Scientist: The target is a methyltransferase type 11 domain-containing protein from Pseudomonadota, possibly just one domain of it.

Its sequence is: MNNDDTYEKKYRILRQQNLDAWTGEGYARAWGQLNHIFDMLNKENLFPAPPAKFLELGCGNAAMSSQLMAQKGYDVYGIDISPTAITWANERFASLNLKGSFYVDNVCNISHFPSESFDIIYDGSCLHCIIGEDRLTCFAEMKRLIKPDGILIISTMCGLPKQQEDINNYNDENYQLYQNNQPWRTLKPLELIKKEITNSGFSINYIHVNDNPWWDHATIVCEKN

The starting design, a 63-residue minibinder, is: MEFEKLSKEELIAIHEIFFKYFPMGGSDKAMKRAFEELKKKAEKEGNKDLAKVVQEIIEELYG

Structure prediction before any mutation:
């Protein structure tokens, strides 16, 4: 059973609780932070007006940016590898009377959409879960799917591990965090992430970095070259 | 798992551990420790239903 199966198991367990998609004080704080960031980006005129087409990569059960953007009138799409998360996302959107379409797909090979389909592509902390050469493939898919005047927003871990346990399990030659002798996250200094972005054919317009107890986190707004 | 035997507060406690570590947070090893601490607390309080559910989660994910 690979990482995709473990990811699906977690969604199955969450679904069995029969609560809303995400619940509790942690989620409430994260929702508030997301609203704040998107409001700041909107003040900077970095969002096309609704009903622009919005794609979330790694959307999960769609309880974060997809829900927020649908509530603001955007034409929302999302993909995730978890069939349980996607079934949940579509059911949630129907029950909330929100417009959105969600599909099981791999962010490194996205089959559901033609090229140049989206005004906004949002990576909601999906890219840092992609290991090795698959990151280049994922960037190529993002570039293929985004419209010429579209924007790419990347929300990712960056910097160095801050906790001793993570430092002990970090390879600074390939920038990978390990658990159970397997890589599970890519954690690169921000300058290396910026280089990946520009080498993939994007220009960077805006960067906001937050620190947190484990590593830093960047919100990076890009446009297609 | 017998989630229907748990109070809403107990379900939220489980949910908070998933949210902290699963989509964006720390390692899966840290998540396992958080579940083990929740189980230990449940056992100390005599909360057999919560302890059983948390143990089954640990076994499903890490067993």
């Amino acid at each position: 059973m690979n990482n995709d199966d473990t990811y699906e198991k977690k969604y199955r367990i969450l679904r069995q609780q029969n609560l809303d998609a995400w619940t509790g004080e942690g989620y409430a704080r994260a929702w508030g932070q997301l609203n704040h960031i998107f409001d700041m980006l909107n003040k900077e005129n970095l969002f096309p007006a609704p009903p622009a087409k919005f794609l979330e990569l790694g959307c999960g059960n769609a309880a974060m940016s997809s829900q927020l953007m649908a509530q603001k009138g955007y034409d929302v799409y999302g993909i995730d590898i978890s069939p349980t998360a996607i079934t949940w996302a579509n059911e949630r959107f129907a029950s909330l009377n929100l417009k959105g379409s969600f599909y099981v797909d791999n962010v490194c090979n996205i089959s559901h959409f033609p090229s140049e389909s989206f005004d906004i592509i949002y990576d909601g902390s999906c890219l840092h879960c992609i290991i090795g050469e698959d990151r280049l493939t994922c960037f190529a898919e993002m570039k293929r799917l985004i419209k010429p005047d579209g924007i790419l927003i990347i929300s990712t871990m960056c910097g160095l591990p801050k906790q001793q346990e993570d430092i002990n399990n970090y390879n600074d030659e390939n920038y990978q965090l390990y658990q159970n002798n397997q890589p599970w996250r890519t954690l690169k200094p921000l300058e290396l992430i910026k280089k990946e972005i520009t080498n993939s054919g994007f220009s960077i317009n805006y960067i906001h970095v937050n620190d947190n107890p484990w590593w830093d986190h960047a919100t990076i707004v890009c446009e297609k070259n | 798992m017998e989630f229907e035997k748990l109070s809403k507060e107990e379900l939220i406690a489980i949910h908070e551990i998933f949210f902290k570590y699963f989509p964006m947070g720390g390692s899966d090893k840290a998540m396992k420790r958080a579940f083990e601490e929740l189980k230990k607390k449940a056992e100390k309080e005599g909360n057999k239903d919560l302890a059983k559910v948390v143990q089954e989660i640990i076994e499903e994910l890490y067993g």

What is the site like?

Colleague: It is mostly helices and loops. The target offers nonpolar surface at I13, L14, L19 and W22, polar groups at K10, Q17 and the backbone around T23, and an acidic patch at E165 and D166. The binder has three helices and makes most of its contacts through the first. All structures and binding outcomes here are computer predictions, not measurements.

Scientist: What does L61->A do, in the binder's third helix?

Colleague: It is predicted to impair binding severely. Binder L61 rests against target K10 and I13, and with alanine the binder cannot be placed reliably. A methyl group is probably too short to cover that surface. The starting design remains the incumbent, our best so far.

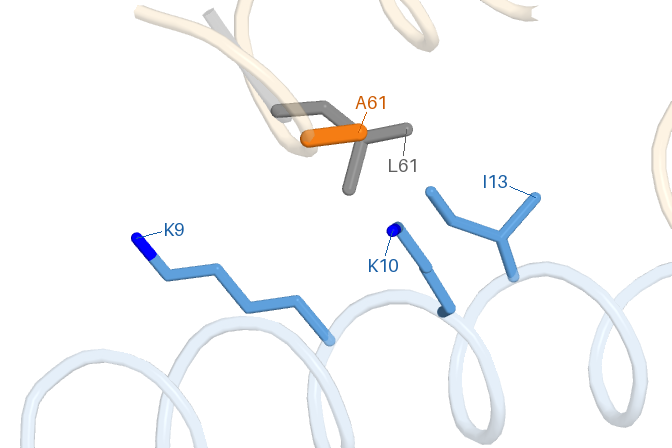
L61->A beside target K9, K10 and I13, with the old side chain gray, the new one orange and target residues blue. In every panel, a dashed line is a polar contact in that particular model; some don't hold up in repeat predictions, and the text doesn't count them.

Scientist: And H15->F/D28->M/E60->P, one mutation in each helix?

Colleague: That variant is predicted to bind more weakly and is dropped. In the incumbent, binder H15 hydrogen-bonds to target Q17 and the backbone of A21 and T23, binder D28 forms a salt bridge with target K10, and binder E60 touches target I13. The variant sits differently: its phenylalanine meets a hydrophobic patch around target F38, its methionine target W22, and its proline target R29. Losing the polar anchors may let the binder shift, but no single mutation can be blamed.

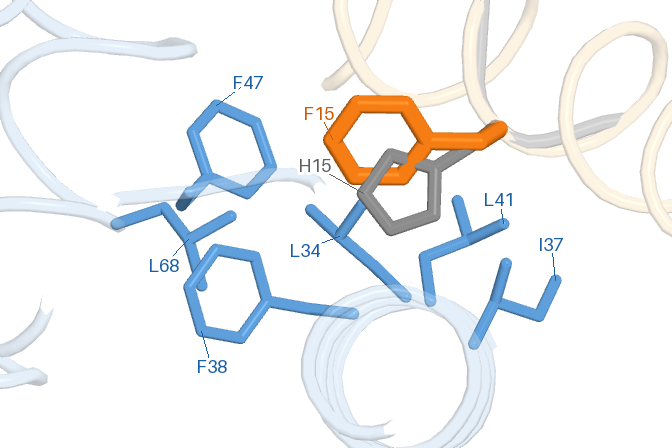
H15->F with target L34, I37, F38, L41 and F47, the old binder overlaid on the new pose.

Scientist: What about G26->F, in the loop after the binder's first helix?

Colleague: It is expected to hurt badly, and no dependable pose emerges. The glycine only grazes target W184 and W215. There may be no room for a ring, or the loop may need glycine's backbone freedom. Glycine stays.

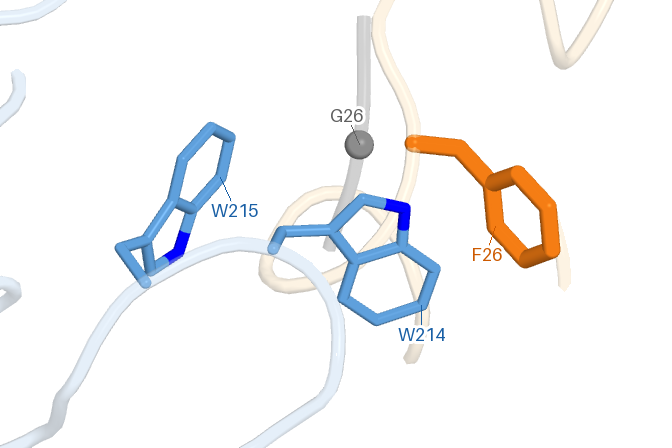
G26->F near target W214 and W215, the variant overlaid on the earlier pose.

Scientist: How does K20->F fare, in the first helix?

Colleague: It is predicted to be strongly deleterious, so lysine is kept. Binder K20 lies against target W214, while the variant has no convincing placement. A rigid ring may fit poorly where a flexible chain can touch tryptophan and keep its charge in water.

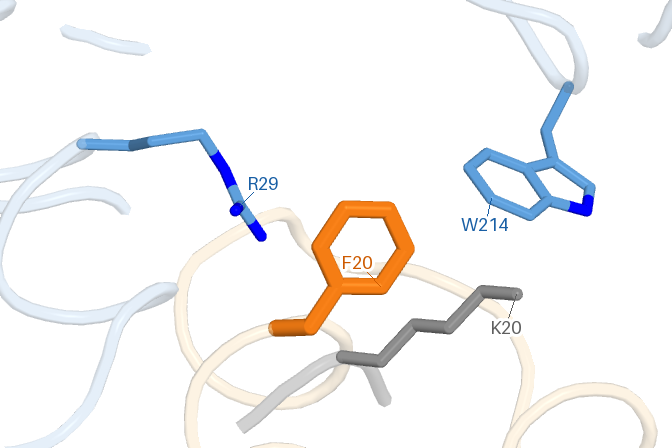
K20->F with target R29 and W214.

Scientist: Take P23->L/A30->K, in the first and second helices.

Colleague: This pair is predicted to improve binding and becomes the incumbent. Binder L23 touches target W22, as the proline does. Binder A30 has no stable partner, whereas K30 forms a salt bridge with target D166. Binder D28 also gains a hydrogen bond to target Q179, while binder K20 leaves target W214. Charge pairing and a more regular helix are both plausible reasons.

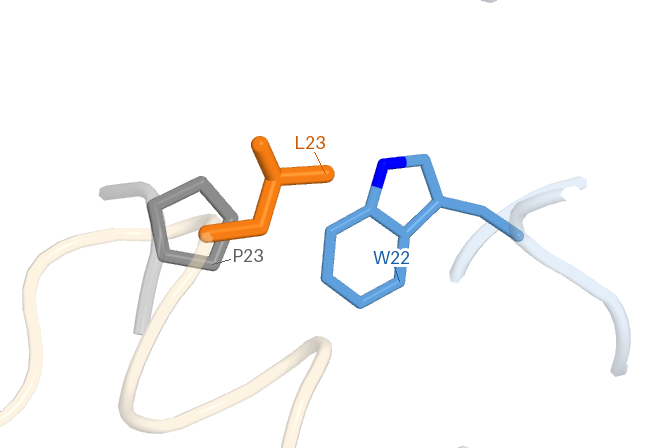
P23->L beside target W22.

Scientist: On that background, what does H15->N do in the first helix?

Colleague: It is expected to help, and it is carried forward. Asparagine gives up histidine's contact with target L14 and its bond to the A21 backbone, but still hydrogen-bonds to target Q17 and the T23 backbone and touches L19 and W22. Binder I12 also settles against target T23. The smaller amide may supply the useful polar bonds while letting the helix sit more comfortably.

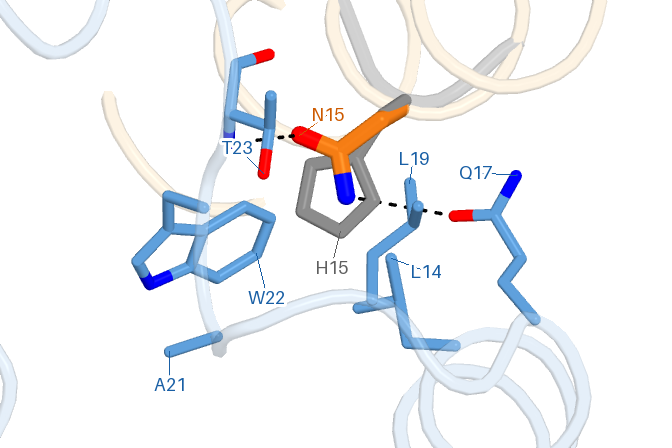
H15->N among target L14, Q17, L19, A21, W22 and T23.

Scientist: What of F3->N/F19->L, in the opening loop and first helix?

Colleague: The variant is predicted to bind far more weakly, so the incumbent stands. Binder F3 covers target I13, Q16 and Q17; asparagine reaches only Q17, though it bonds to that backbone. Binder F19 spans target W22, G26, Y27 and A30, and leucine loses the latter two. Despite some new contacts elsewhere, shrinking both aromatic side chains probably sacrifices too much nonpolar coverage.

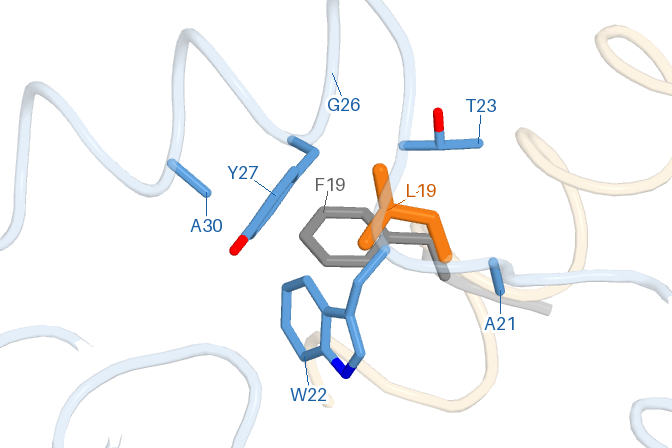
F19->L with target W22, G26, Y27 and A30.

Scientist: And E16->P/M24->E/G25->P, in the first helix and the following loop?

Colleague: Together they are expected to hurt greatly, and none is kept. In the incumbent, binder E16 hydrogen-bonds to the backbone of target E25, binder M24 touches target A30, and binder G25 skims the surface near target W215. The variant has no trustworthy pose. Proline could distort the helix or loop, and glutamate puts a charge at a nonpolar contact, but these effects cannot be separated.

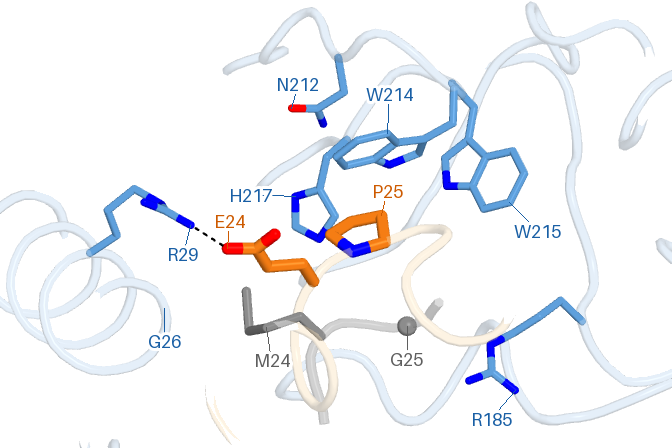
M24->E/G25->P near target G26, R29, R185, W214 and W215.

Scientist: How about M1->Q/F19->M/K30->M, at the N-terminus and in the first two helices?

Colleague: That combination is predicted to impair binding sharply and is set aside. Glutamine barely reaches target I13, which binder M1 rests on. Methionine at binder position 19 keeps much of the ring's footprint but loses target A30. At binder position 30, the salt bridge to target D166 gives way to contact with W214. Lost packing and lost charge pairing may both contribute.

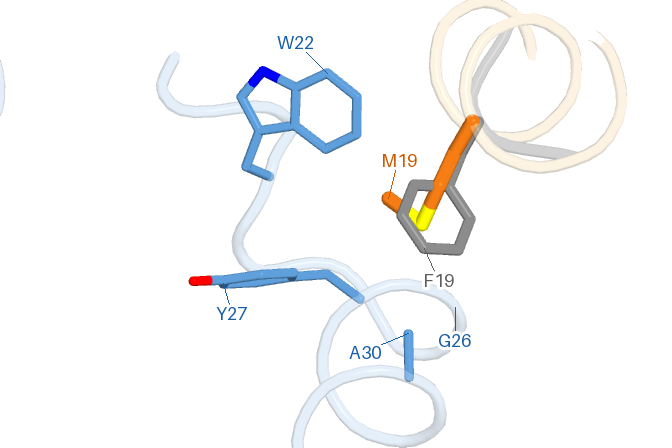
F19->M with target W22, G26, Y27 and A30.

Scientist: What happens with L23->Q, in the first helix?

Colleague: It is predicted to be neutral, and the incumbent keeps leucine. Glutamine loses the contact with target W22, but binder F22 picks it up, and binder K30 gains a salt bridge to target E165. Leucine's packing therefore looks replaceable, perhaps because other residues compensate.

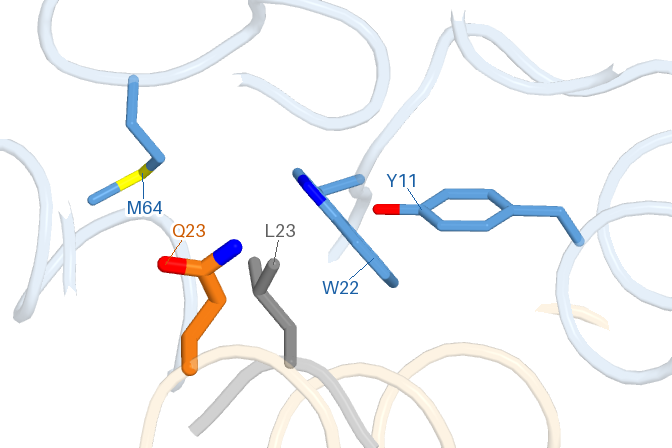
L23->Q with target Y11, W22 and M64.

Scientist: And N15->A, in the same helix?

Colleague: Alanine is predicted to be highly deleterious, leaving the binder's position unresolved. It cannot make asparagine's side-chain hydrogen bonds to target Q17 and the T23 backbone, and it fills less space. Smaller size alone therefore seems not to explain asparagine's advantage over histidine. Binder N15 stays.

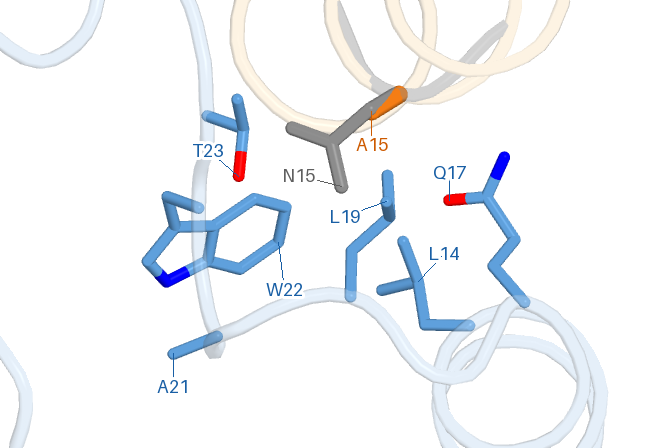
N15->A near target Q17, L19, W22 and T23, the variant overlaid on the earlier pose.

Scientist: What about F3->R/E16->R, in the opening loop and first helix?

Colleague: Much weaker binding is predicted, and both are discarded. Binder R3 retains only target Q17 from the phenylalanine's footprint. Binder R16 finds no lasting partner, where glutamate touches target G24 and bonds to the E25 backbone. Binder L11 and N15 also lose their hydrogen bonds to target Q17, so the disturbance appears to spread beyond the mutated sites.

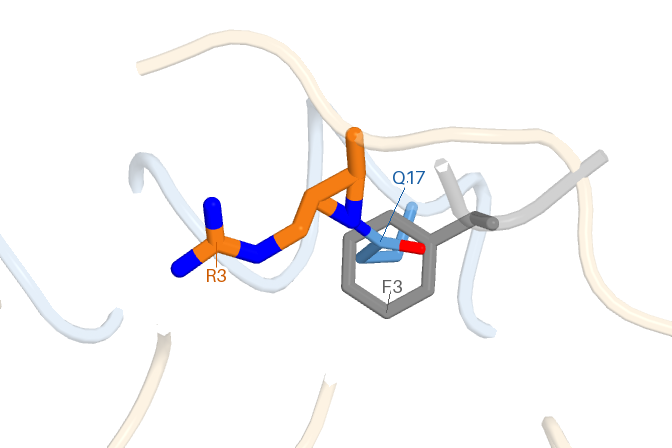
F3->R beside target Q17, the old binder overlaid on the new pose.

Scientist: Suppose the first helix carries I14->T/F19->Q.

Colleague: That is expected to hurt, so the incumbent is unchanged. Threonine hydrogen-bonds to target Q17, which isoleucine only brushes, and glutamine bonds to the backbone of target T23. However, the ring's packing against target W22, G26, Y27 and A30 disappears. New hydrogen bonds may not repay that loss, since polar groups must shed water to form them.

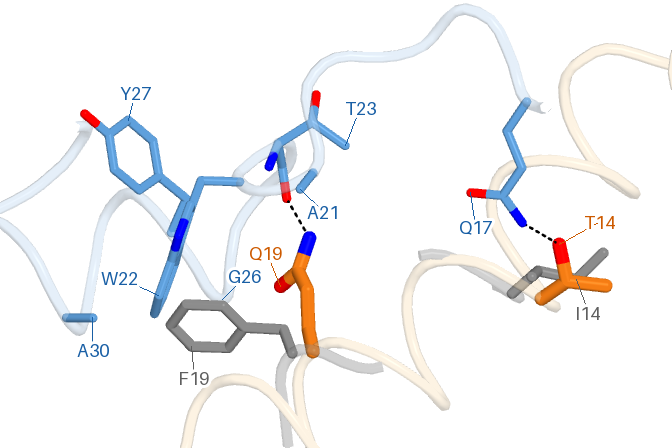
I14->T/F19->Q with target Q17, W22, T23, G26, Y27 and A30.

Scientist: And S27->T/K29->E/Y62->F, in the loop before the second helix, that helix and the third?

Colleague: This variant is predicted to bind more tightly and becomes the incumbent. Threonine touches target W184 just as serine does. Binder K29 has a backbone hydrogen bond to target Q179, whereas E29 sits near the like-charged target E165. Neither aromatic residue at binder position 62 makes steady contact. Binder K30 gains a salt bridge to target E165, which may help, but the contacts do not clearly explain the gain.

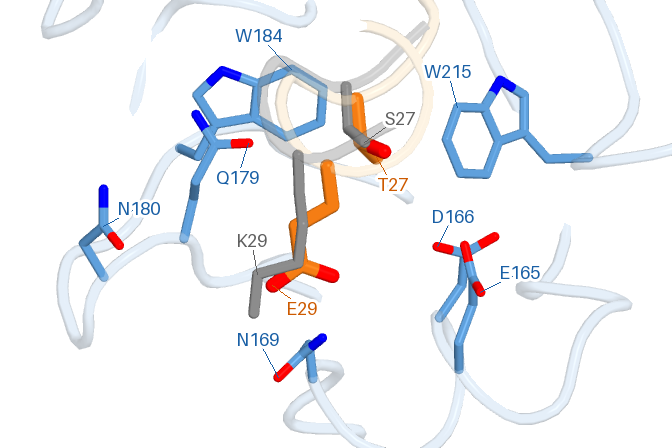
S27->T/K29->E with target E165, D166, Q179 and W184.

Scientist: What does N15->T do, back in the first helix?

Colleague: It is predicted to impair binding greatly, with no reliable pose, so asparagine is retained. In this incumbent, binder N15 bonds to target Q17 and the backbone of A21 and T23. Threonine is polar too, but its short, branched side chain probably cannot span partners that both asparagine and histidine reach.

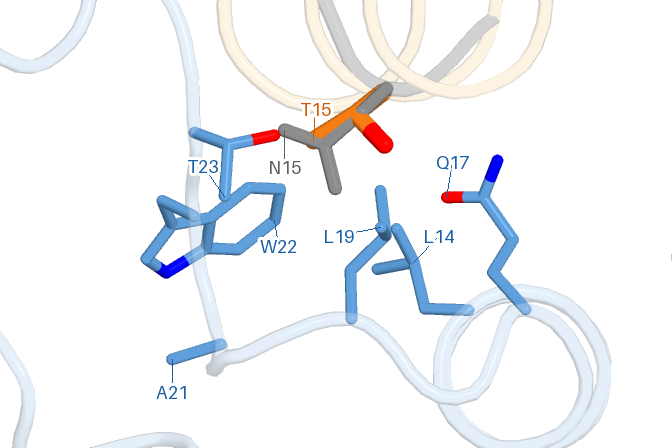
N15->T near target Q17, A21, W22 and T23, the variant overlaid on the earlier pose.

Scientist: Which design comes out best overall?

Colleague: The one carrying H15->N/P23->L/S27->T/K29->E/A30->K/Y62->F. It is predicted to bind far more tightly than the start, with a confidently modelled interface.

Its sequence is: MEFEKLSKEELIAINEIFFKYFLMGGTDEKMKRAFEELKKKAEKEGNKDLAKVVQEIIEELFG

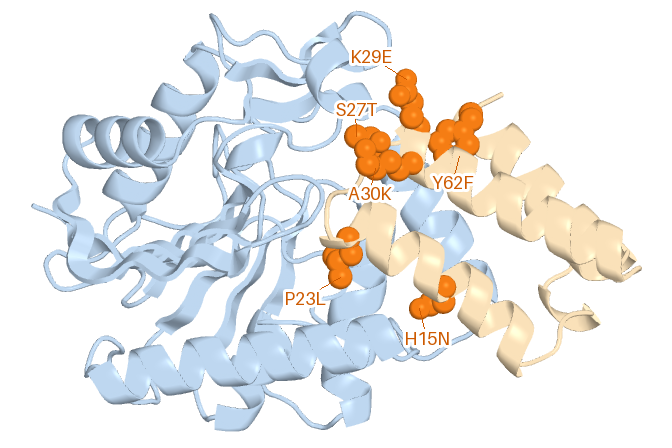
The whole final complex, with the target pale blue, the binder pale orange and side chains that differ from the start as orange spheres.

Scientist: So what does this target want from a binder?

Colleague: The predictions favor a precise polar anchor amid nonpolar packing. At binder position 15, asparagine does best of the residues tried, linking target Q17 to the backbone around T23. Binder L61 supplies hydrophobic bulk against target K10 and I13, and binder F18 and F22 cover the same target helix, though those two are never varied. Phenylalanine also appears preferred at binder positions 3 and 19, facing target Q17 and W22 respectively, although that evidence comes from combined mutations.

Around this core, the favored design pairs binder D28 with target K10, binder K30 and R33 with the target's acidic patch, and binder E16 with the backbone of target E25. Binder position 23 accepts leucine or glutamine. The predictions argue against alanine or threonine at binder position 15, alanine at 61 and phenylalanine at 20 or 26. More tentatively, they disfavor adding prolines to the contacting helices or trading broad aromatic packing for isolated hydrogen bonds.